Substitutions in a nanobody against a nuclear transport factor 2 family protein

The target is a nuclear transport factor 2 family protein from Piscirickettsiaceae. Its site is a helical surface that combines hydrophobic side chains with charged and polar ones. All structures and binding effects described here come from computation, and none has been measured.

Target sequence: MANHQRALNDYVSLYETMNLGDLGHLERFFASNARFKDPFNDVQGLDKIQRVFENMFSDLDYPTFSVDEAYLNDDIAYLKWRFNAQLKGKQILIVGLSRVVFNDQGLVSEHIDYWDASEQFYMKLPIIGAVLRFVQRKVSAS

Starting nanobody sequence: EVQLVESGGGVVQPGGSLRLSCVASRIFFIIKHAAWYRQTPGNQRDWLATILSNGQTGYADSVKGRFTVSRDNAKNTVYLQMNSLRPEDTALYYCRDREDGYWGQGTLVTVSS

The predicted pose of the binder on its target:
């Protein structure tokens, strides 16, 4: 049985130090048919997962992750993180949680992000953000 | 069907240099993110280098400092400059489009005295 705590530590280190060189070696971290889902993506396979991260580096300036909390129960980990980047000069800050499943070889077989795309990304865009803030005011208790 | 076309392979002595080129088979296909791989018989393709549409690059440790990936967007061409070649660099070299996943047929590089 693989050491899932070591696998988690390595995965956290990947996230906090990621660069383009790491993206060529994702087989060290992900199962070949791993599923990766976030508010923008739901893909399966190493090739598509690599593309998600390549697009991140291409589309955003200075993308960085900080993992604040990591909890492991058997083969399932929960990570709480902050993501910082810039998009066309605007600061993007995303606080999220990931559910990560490791297989018997200590490779990630599933990674699903849970974070509020409306508040943390879409509301920061011009026009779309104004619409969302309007709707939010109509349904808010305050 | 779009294919990428590699060229520039050949036979060189150890310590020599080669420059590989990669173009698309269709004139309307724009190469965005691209990567170079190599393959020896009986083995999987090994990733060597990536270049993003914005020019950012990343390298495998085995070639860092010796190989340089670059692009000329006006010619829709991606290059791999290989310097200080070693016999273990002998392989079939592939260019791959990272957005749509198209491969080339490969260009052979042989490093021998």

Residues are numbered sequentially along each chain, not by an antibody scheme. The site comprises target L20, G21, G24, H25, D47, Q50, R51, E54, N55, F57 and S58. The binder meets it with framework residue W47, which lies against target G21, G24 and H25, and with its three variable loops, CDR1, CDR2 and CDR3.

Each round makes substitutions in the reference, the best binder so far, and is compared with it. The starting nanobody is the first reference.

1. What does L52D+R96Y, in CDR2 and CDR3, do to the starting design? Result: Predicted affinity falls sharply, and the reference stays. Binder L52 rests against target L20, E54, F57 and S58, while binder R96 forms a salt bridge with target D47. The variant has no reliable pose. Putting an acid on a partly hydrophobic patch and removing a charge pair could both be costly, but this round cannot separate them.

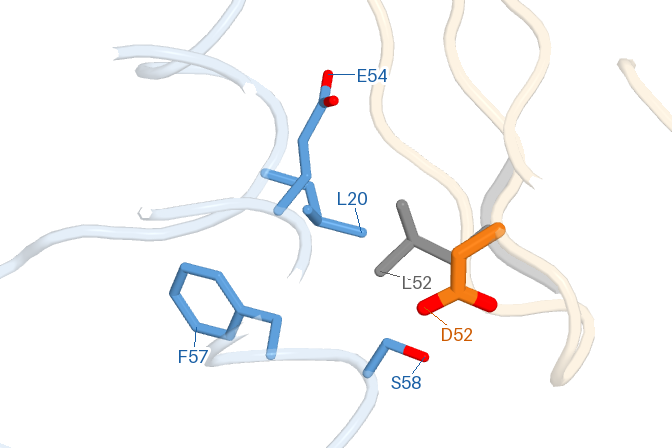
L52D overlaid on the reference pose beside target L20, E54, F57 and S58, with the old side chain gray, the new one orange and target residues blue. In every panel, a dashed line is a polar contact in that particular model; the discussion ignores those that don't recur across predictions.

2. How does F28I+R98S, in CDR1 and CDR3, compare with the reference? Result: It scores above the reference and replaces it. Binder position 28 makes no lasting target contact with either side chain. Binder R98 forms salt bridges with target D47 and E54, hydrogen-bonds to the D47 backbone and lies against Q50 and E54, whereas serine only grazes target R51 and E54. Meanwhile, binder K32 gains a hydrogen bond to target N55, and binder E99 trades its backbone hydrogen bond to target R51 for packing and a salt bridge. The smaller residue at 98 may let its neighbors settle better, although neither substitution is tested alone.

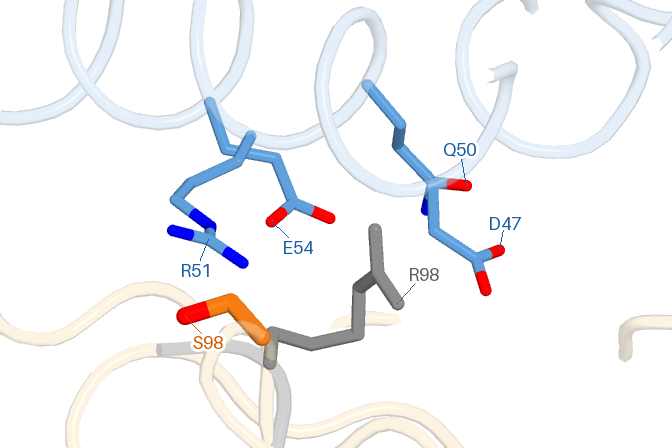
R98S with target D47, Q50, R51 and E54.

3. What follows from F29S+H33Y, both in CDR1? Result: Predicted binding is much weaker, and neither substitution is kept. Binder F29 has no consistent contact with the target, but binder H33 sits against target E54 and hydrogen-bonds to N55. The variant cannot be placed with confidence. Tyrosine may be too long to reproduce the histidine's geometry, or the loss of phenylalanine may reshape the loop.

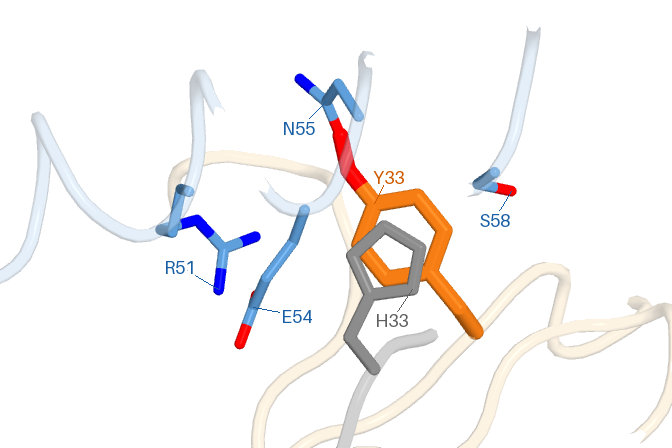
H33Y with target R51, E54, N55 and S58.

4. How does S98T, in CDR3, affect the design? Result: Predicted affinity is about the same, so the reference retains S98. Where serine only brushes target R51 and E54, threonine, with its extra methyl group, packs against E54 and hydrogen-bonds to it. Binder S53, however, loses its hydrogen bond to target S58, so the local gain may be offset elsewhere.

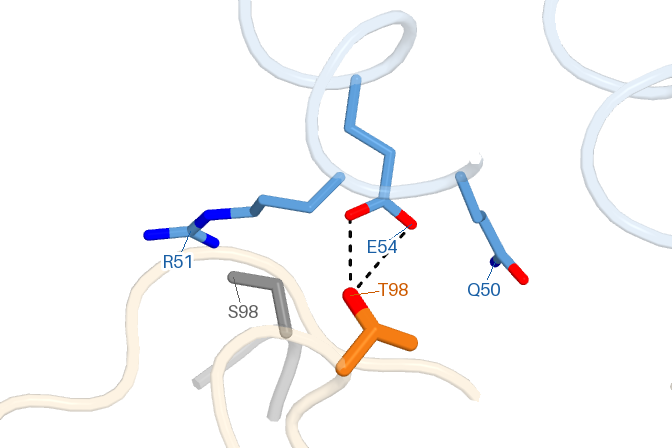
S98T with target Q50, R51 and E54.

5. What happens with L52D+T57S, both in CDR2? Result: The variant scores far below the reference and is set aside. Binder T57 only skims target L20, whereas binder L52 nestles among target L20, E54, F57 and S58. No dependable pose emerges for the variant. Aspartate is the likelier cause, since it would face hydrophobic groups and another acid, but as in round 1 it comes with a second substitution.

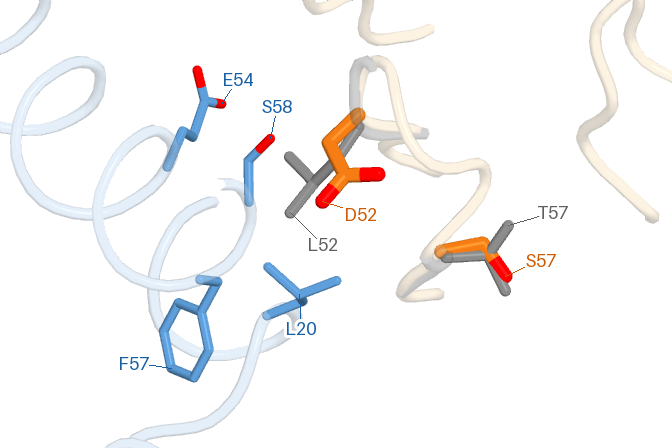
L52D+T57S overlaid on the reference pose, with target L20, E54, F57 and S58.

6. How does K32L+G58P, in CDR1 and CDR2, fare? Result: It underperforms heavily in silico, leaving the reference unchanged. Binder K32 hydrogen-bonds to target N55, and binder G58 makes glancing contact with target L20. The variant's placement is uncertain. A leucine side chain cannot donate that hydrogen bond, and proline restricts a backbone that glycine leaves flexible, so either could contribute.

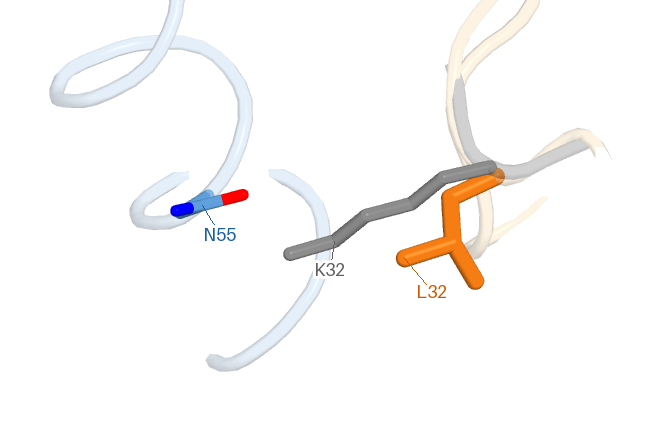
K32L overlaid on the reference pose, with target N55.

7. What is the effect of E99I, in CDR3? Result: The variant scores about level with the reference, and E99 stays. The glutamate both packs against target R51 and forms a salt bridge with it. Isoleucine keeps only the packing, while binder S98 gains a hydrogen bond to target E54. The charge pair thus appears dispensable, perhaps because packing and the neighboring bond make up for it.

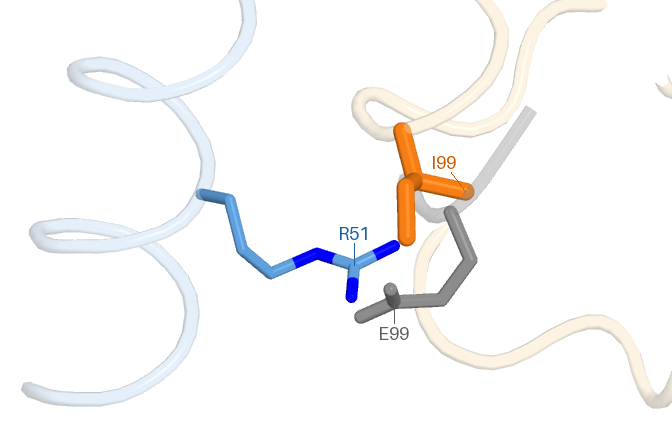
E99I with target R51.

8. Where does S53R, in CDR2, leave the design? Result: Predicted affinity decreases, and S53 is retained. The serine's hydrogen bond to target S58 gives way to a salt bridge between arginine and target D59. Elsewhere, binder E99 loses its salt bridge with target R51. That loss is tolerated in round 7, so the cost may lie more in accommodating a long, charged side chain at position 53.

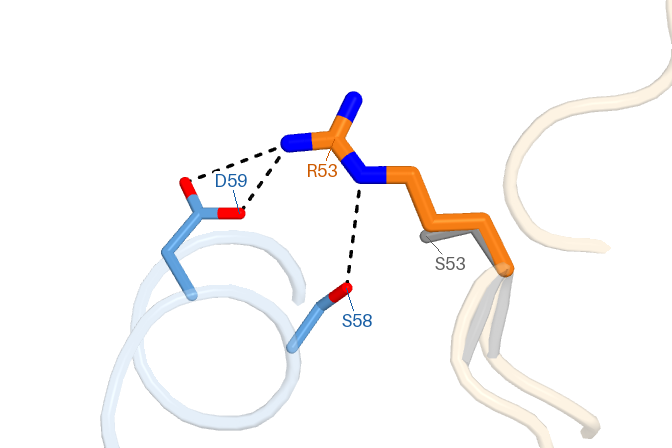
S53R with target S58 and D59.

9. What does S53T do at the same CDR2 position? Result: Predicted binding is essentially unchanged, and the reference stays. Threonine keeps a hydroxyl on a short side chain and preserves the hydrogen bond to target S58, which may explain why it is tolerated better than arginine. Binder K32 loses its hydrogen bond to target N55 without an evident net penalty.

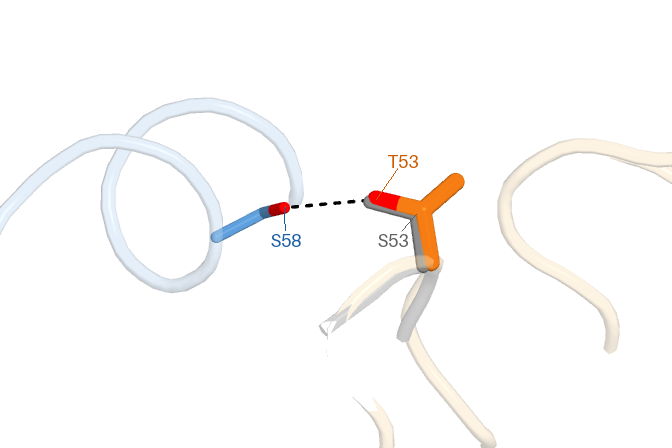
S53T with target S58.

10. How does S98T+E99W, in CDR3, compare with the reference? Result: Predicted affinity falls steeply, and the pair is dropped. In the reference, binder S98 lightly contacts target R51 and E54, while binder E99 lies against R51 and pairs with its charge. The variant yields no trustworthy pose. Because S98T alone is neutral in round 4, suspicion falls on tryptophan, alone or together with threonine. Isoleucine is tolerated at 99, so bulk seems a likelier problem than lost charge.

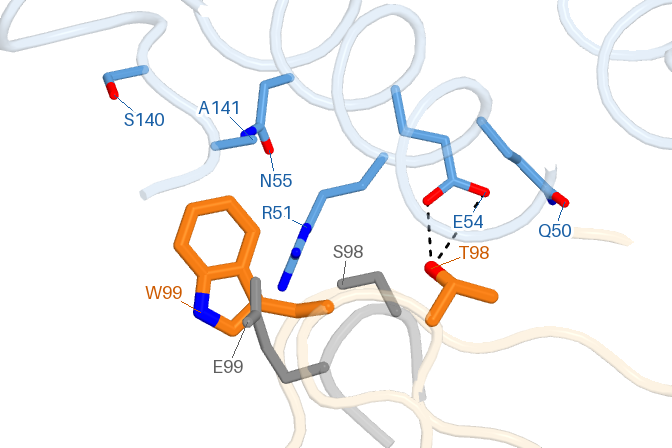
S98T+E99W with target Q50, R51, E54, N55, S140 and A141.

11. What comes of N54G+G58F, both in CDR2? Result: The pair scores far below the reference and is not carried forward. Binder N54 hydrogen-bonds to the backbone of target S58, and binder G58 just reaches target L20. The new contacts cannot be assigned reliably. Glycine removes the amide side chain at 54, while phenylalanine may crowd target L20, and the share of each is unknown.

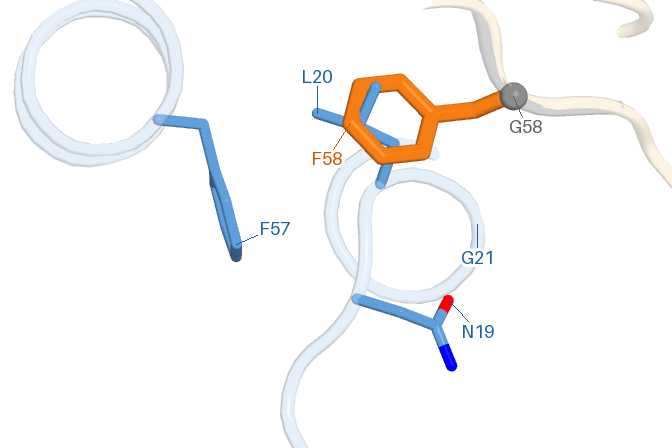
G58F overlaid on the reference pose, with target N19, L20, G21 and F57.

12. How does the design respond to H33K, in CDR1? Result: Predicted binding is far weaker, so H33 remains. Histidine rests on target E54 and hydrogen-bonds to target N55, whereas the lysine variant finds no convincing pose. A positive charge might seem suited to E54, yet it does not stand in for the ring. Together with round 3, this suggests that histidine's compact shape and hydrogen-bonding geometry matter here.

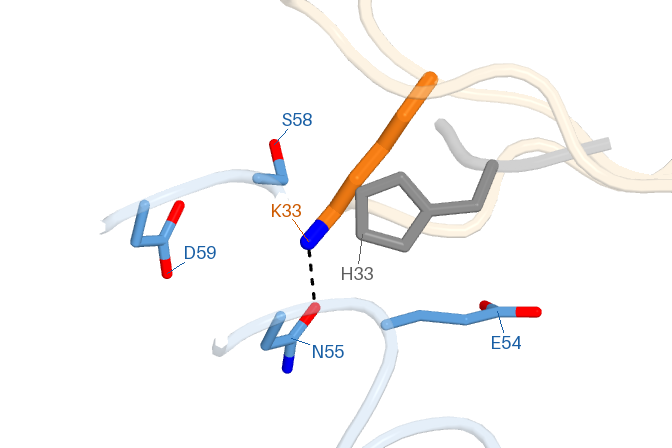
H33K with target E54, N55, S58 and D59.

13. What happens with G58A, in CDR2? Result: Predicted affinity rises sharply, and the variant becomes the reference. Glycine hardly meets target L20, but alanine packs against it. Binder S98 also gains a hydrogen bond to target E54, while binder S53 loses its bond to target S58. The methyl group plausibly fills a small hydrophobic gap. Proline and phenylalanine may fit that gap poorly, although each is tried only alongside another substitution.

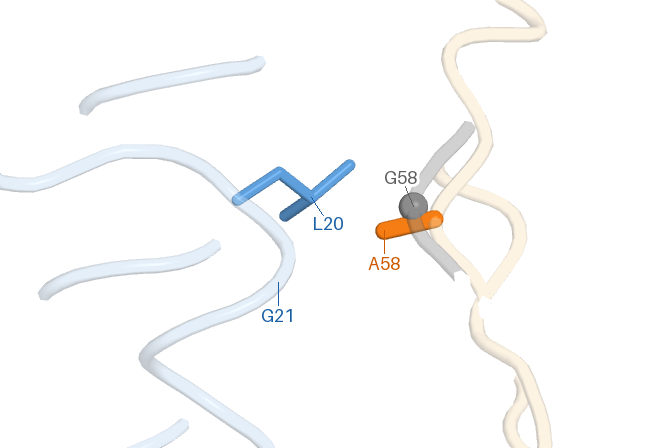
G58A with target L20 and G21.

14. What is the effect of L52N, in CDR2? Result: The variant underperforms in silico by a wide margin, and L52 is kept. Leucine contacts target L20, E54, F57 and S58, while asparagine leaves the binder without a well-defined pose. The two side chains are broadly similar in size, so this single substitution points to a need for hydrophobic character. Both rounds containing L52D fit that reading.

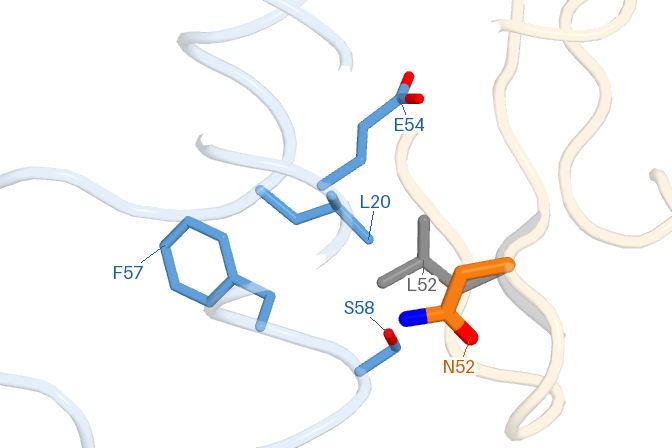
L52N overlaid on the reference pose, with target L20, E54, F57 and S58.

15. How does S98T, in CDR3, fare now that the binder carries A58? Result: Predicted affinity again holds about steady, and S98 stays. In this reference, serine already packs against target R51 and hydrogen-bonds to target E54. Threonine keeps the E54 bond, shifts its packing to E54 and hydrogen-bonds through its backbone to R51. Either small hydroxyl-bearing residue seems to suit this polar spot.

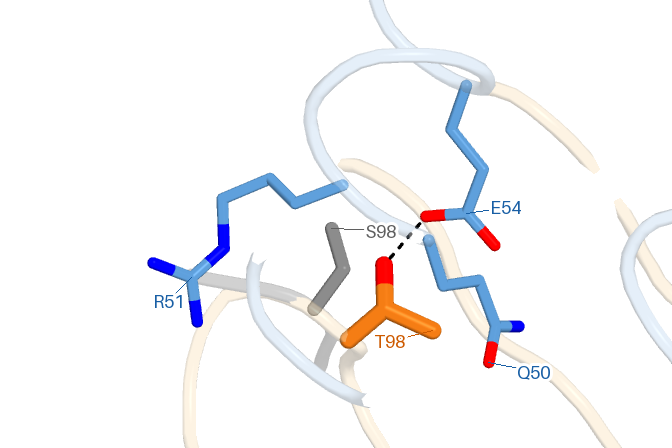
S98T with target Q50, R51 and E54.

16. What does D100A, in CDR3, do to the design? Result: Predicted affinity increases, making this variant the reference. Neither aspartate nor alanine at binder position 100 keeps a steady contact with the target. Nearby, binder S98 gains packing against target D47 and a hydrogen bond to target R51. The effect therefore looks indirect: removing the charge may let the loop settle closer to a surface that carries acidic residues.

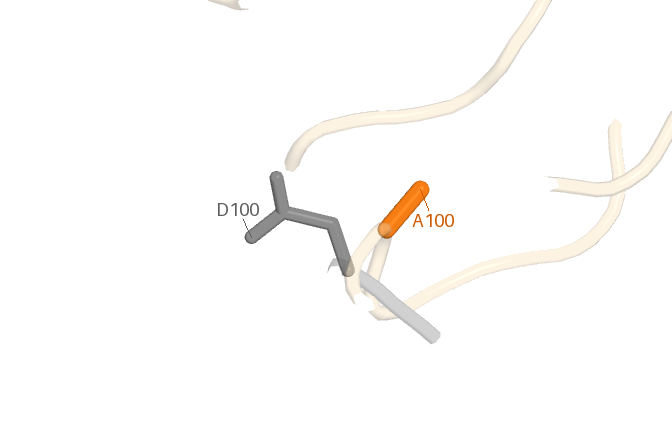
D100A, with no target residue close enough to be drawn.

The best design overall is that of round 16, which carries F28I+G58A+R98S+D100A. It scores far above the starting nanobody, and its interface is predicted with confidence.

Final nanobody sequence: EVQLVESGGGVVQPGGSLRLSCVASRIIFIIKHAAWYRQTPGNQRDWLATILSNGQTAYADSVKGRFTVSRDNAKNTVYLQMNSLRPEDTALYYCRDSEAGYWGQGTLVTVSS

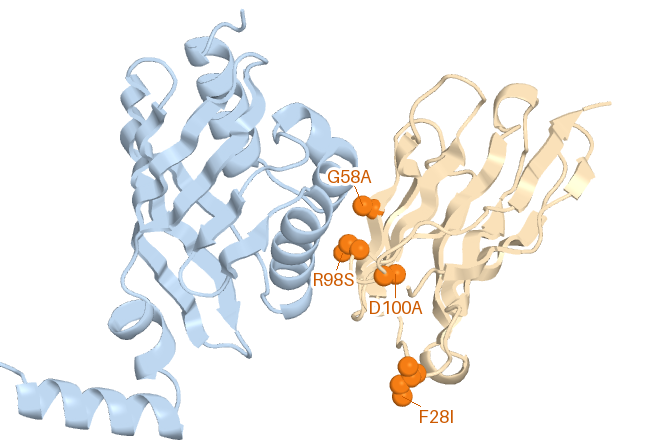
The whole final complex, with the target pale blue, the binder pale orange and side chains that differ from the start as orange spheres.

On the hydrophobic part of this target, the predictions favor closely fitting nonpolar side chains: leucine at binder position 52, against target L20 and F57, and alanine at 58, against L20. Binder T50 also meets target L20, binder W47 covers target G21, G24 and H25, and binder N54 and Q56 hydrogen-bond to the target backbone at S58 and F57, respectively. None of these supporting positions is varied alone.

On the polar part, the predictions favor histidine at binder position 33, which joins binder K32 in hydrogen-bonding to target N55. In CDR3, binder R96 pairs with target D47, and binder D97 and E99 pair with target R51. Serine or threonine suits binder positions 53 and 98, glutamate or isoleucine suits 99, and alanine is preferred to aspartate at 100.

The predictions disfavor a polar residue at binder position 52, lysine at 33 and arginine at 53. Tyrosine at 33, proline or phenylalanine at 58 and tryptophan at 99 also merit caution, though that evidence comes from paired substitutions. Overall, they favor keeping binder H33 and L52 and refining the fit around them with small side chains.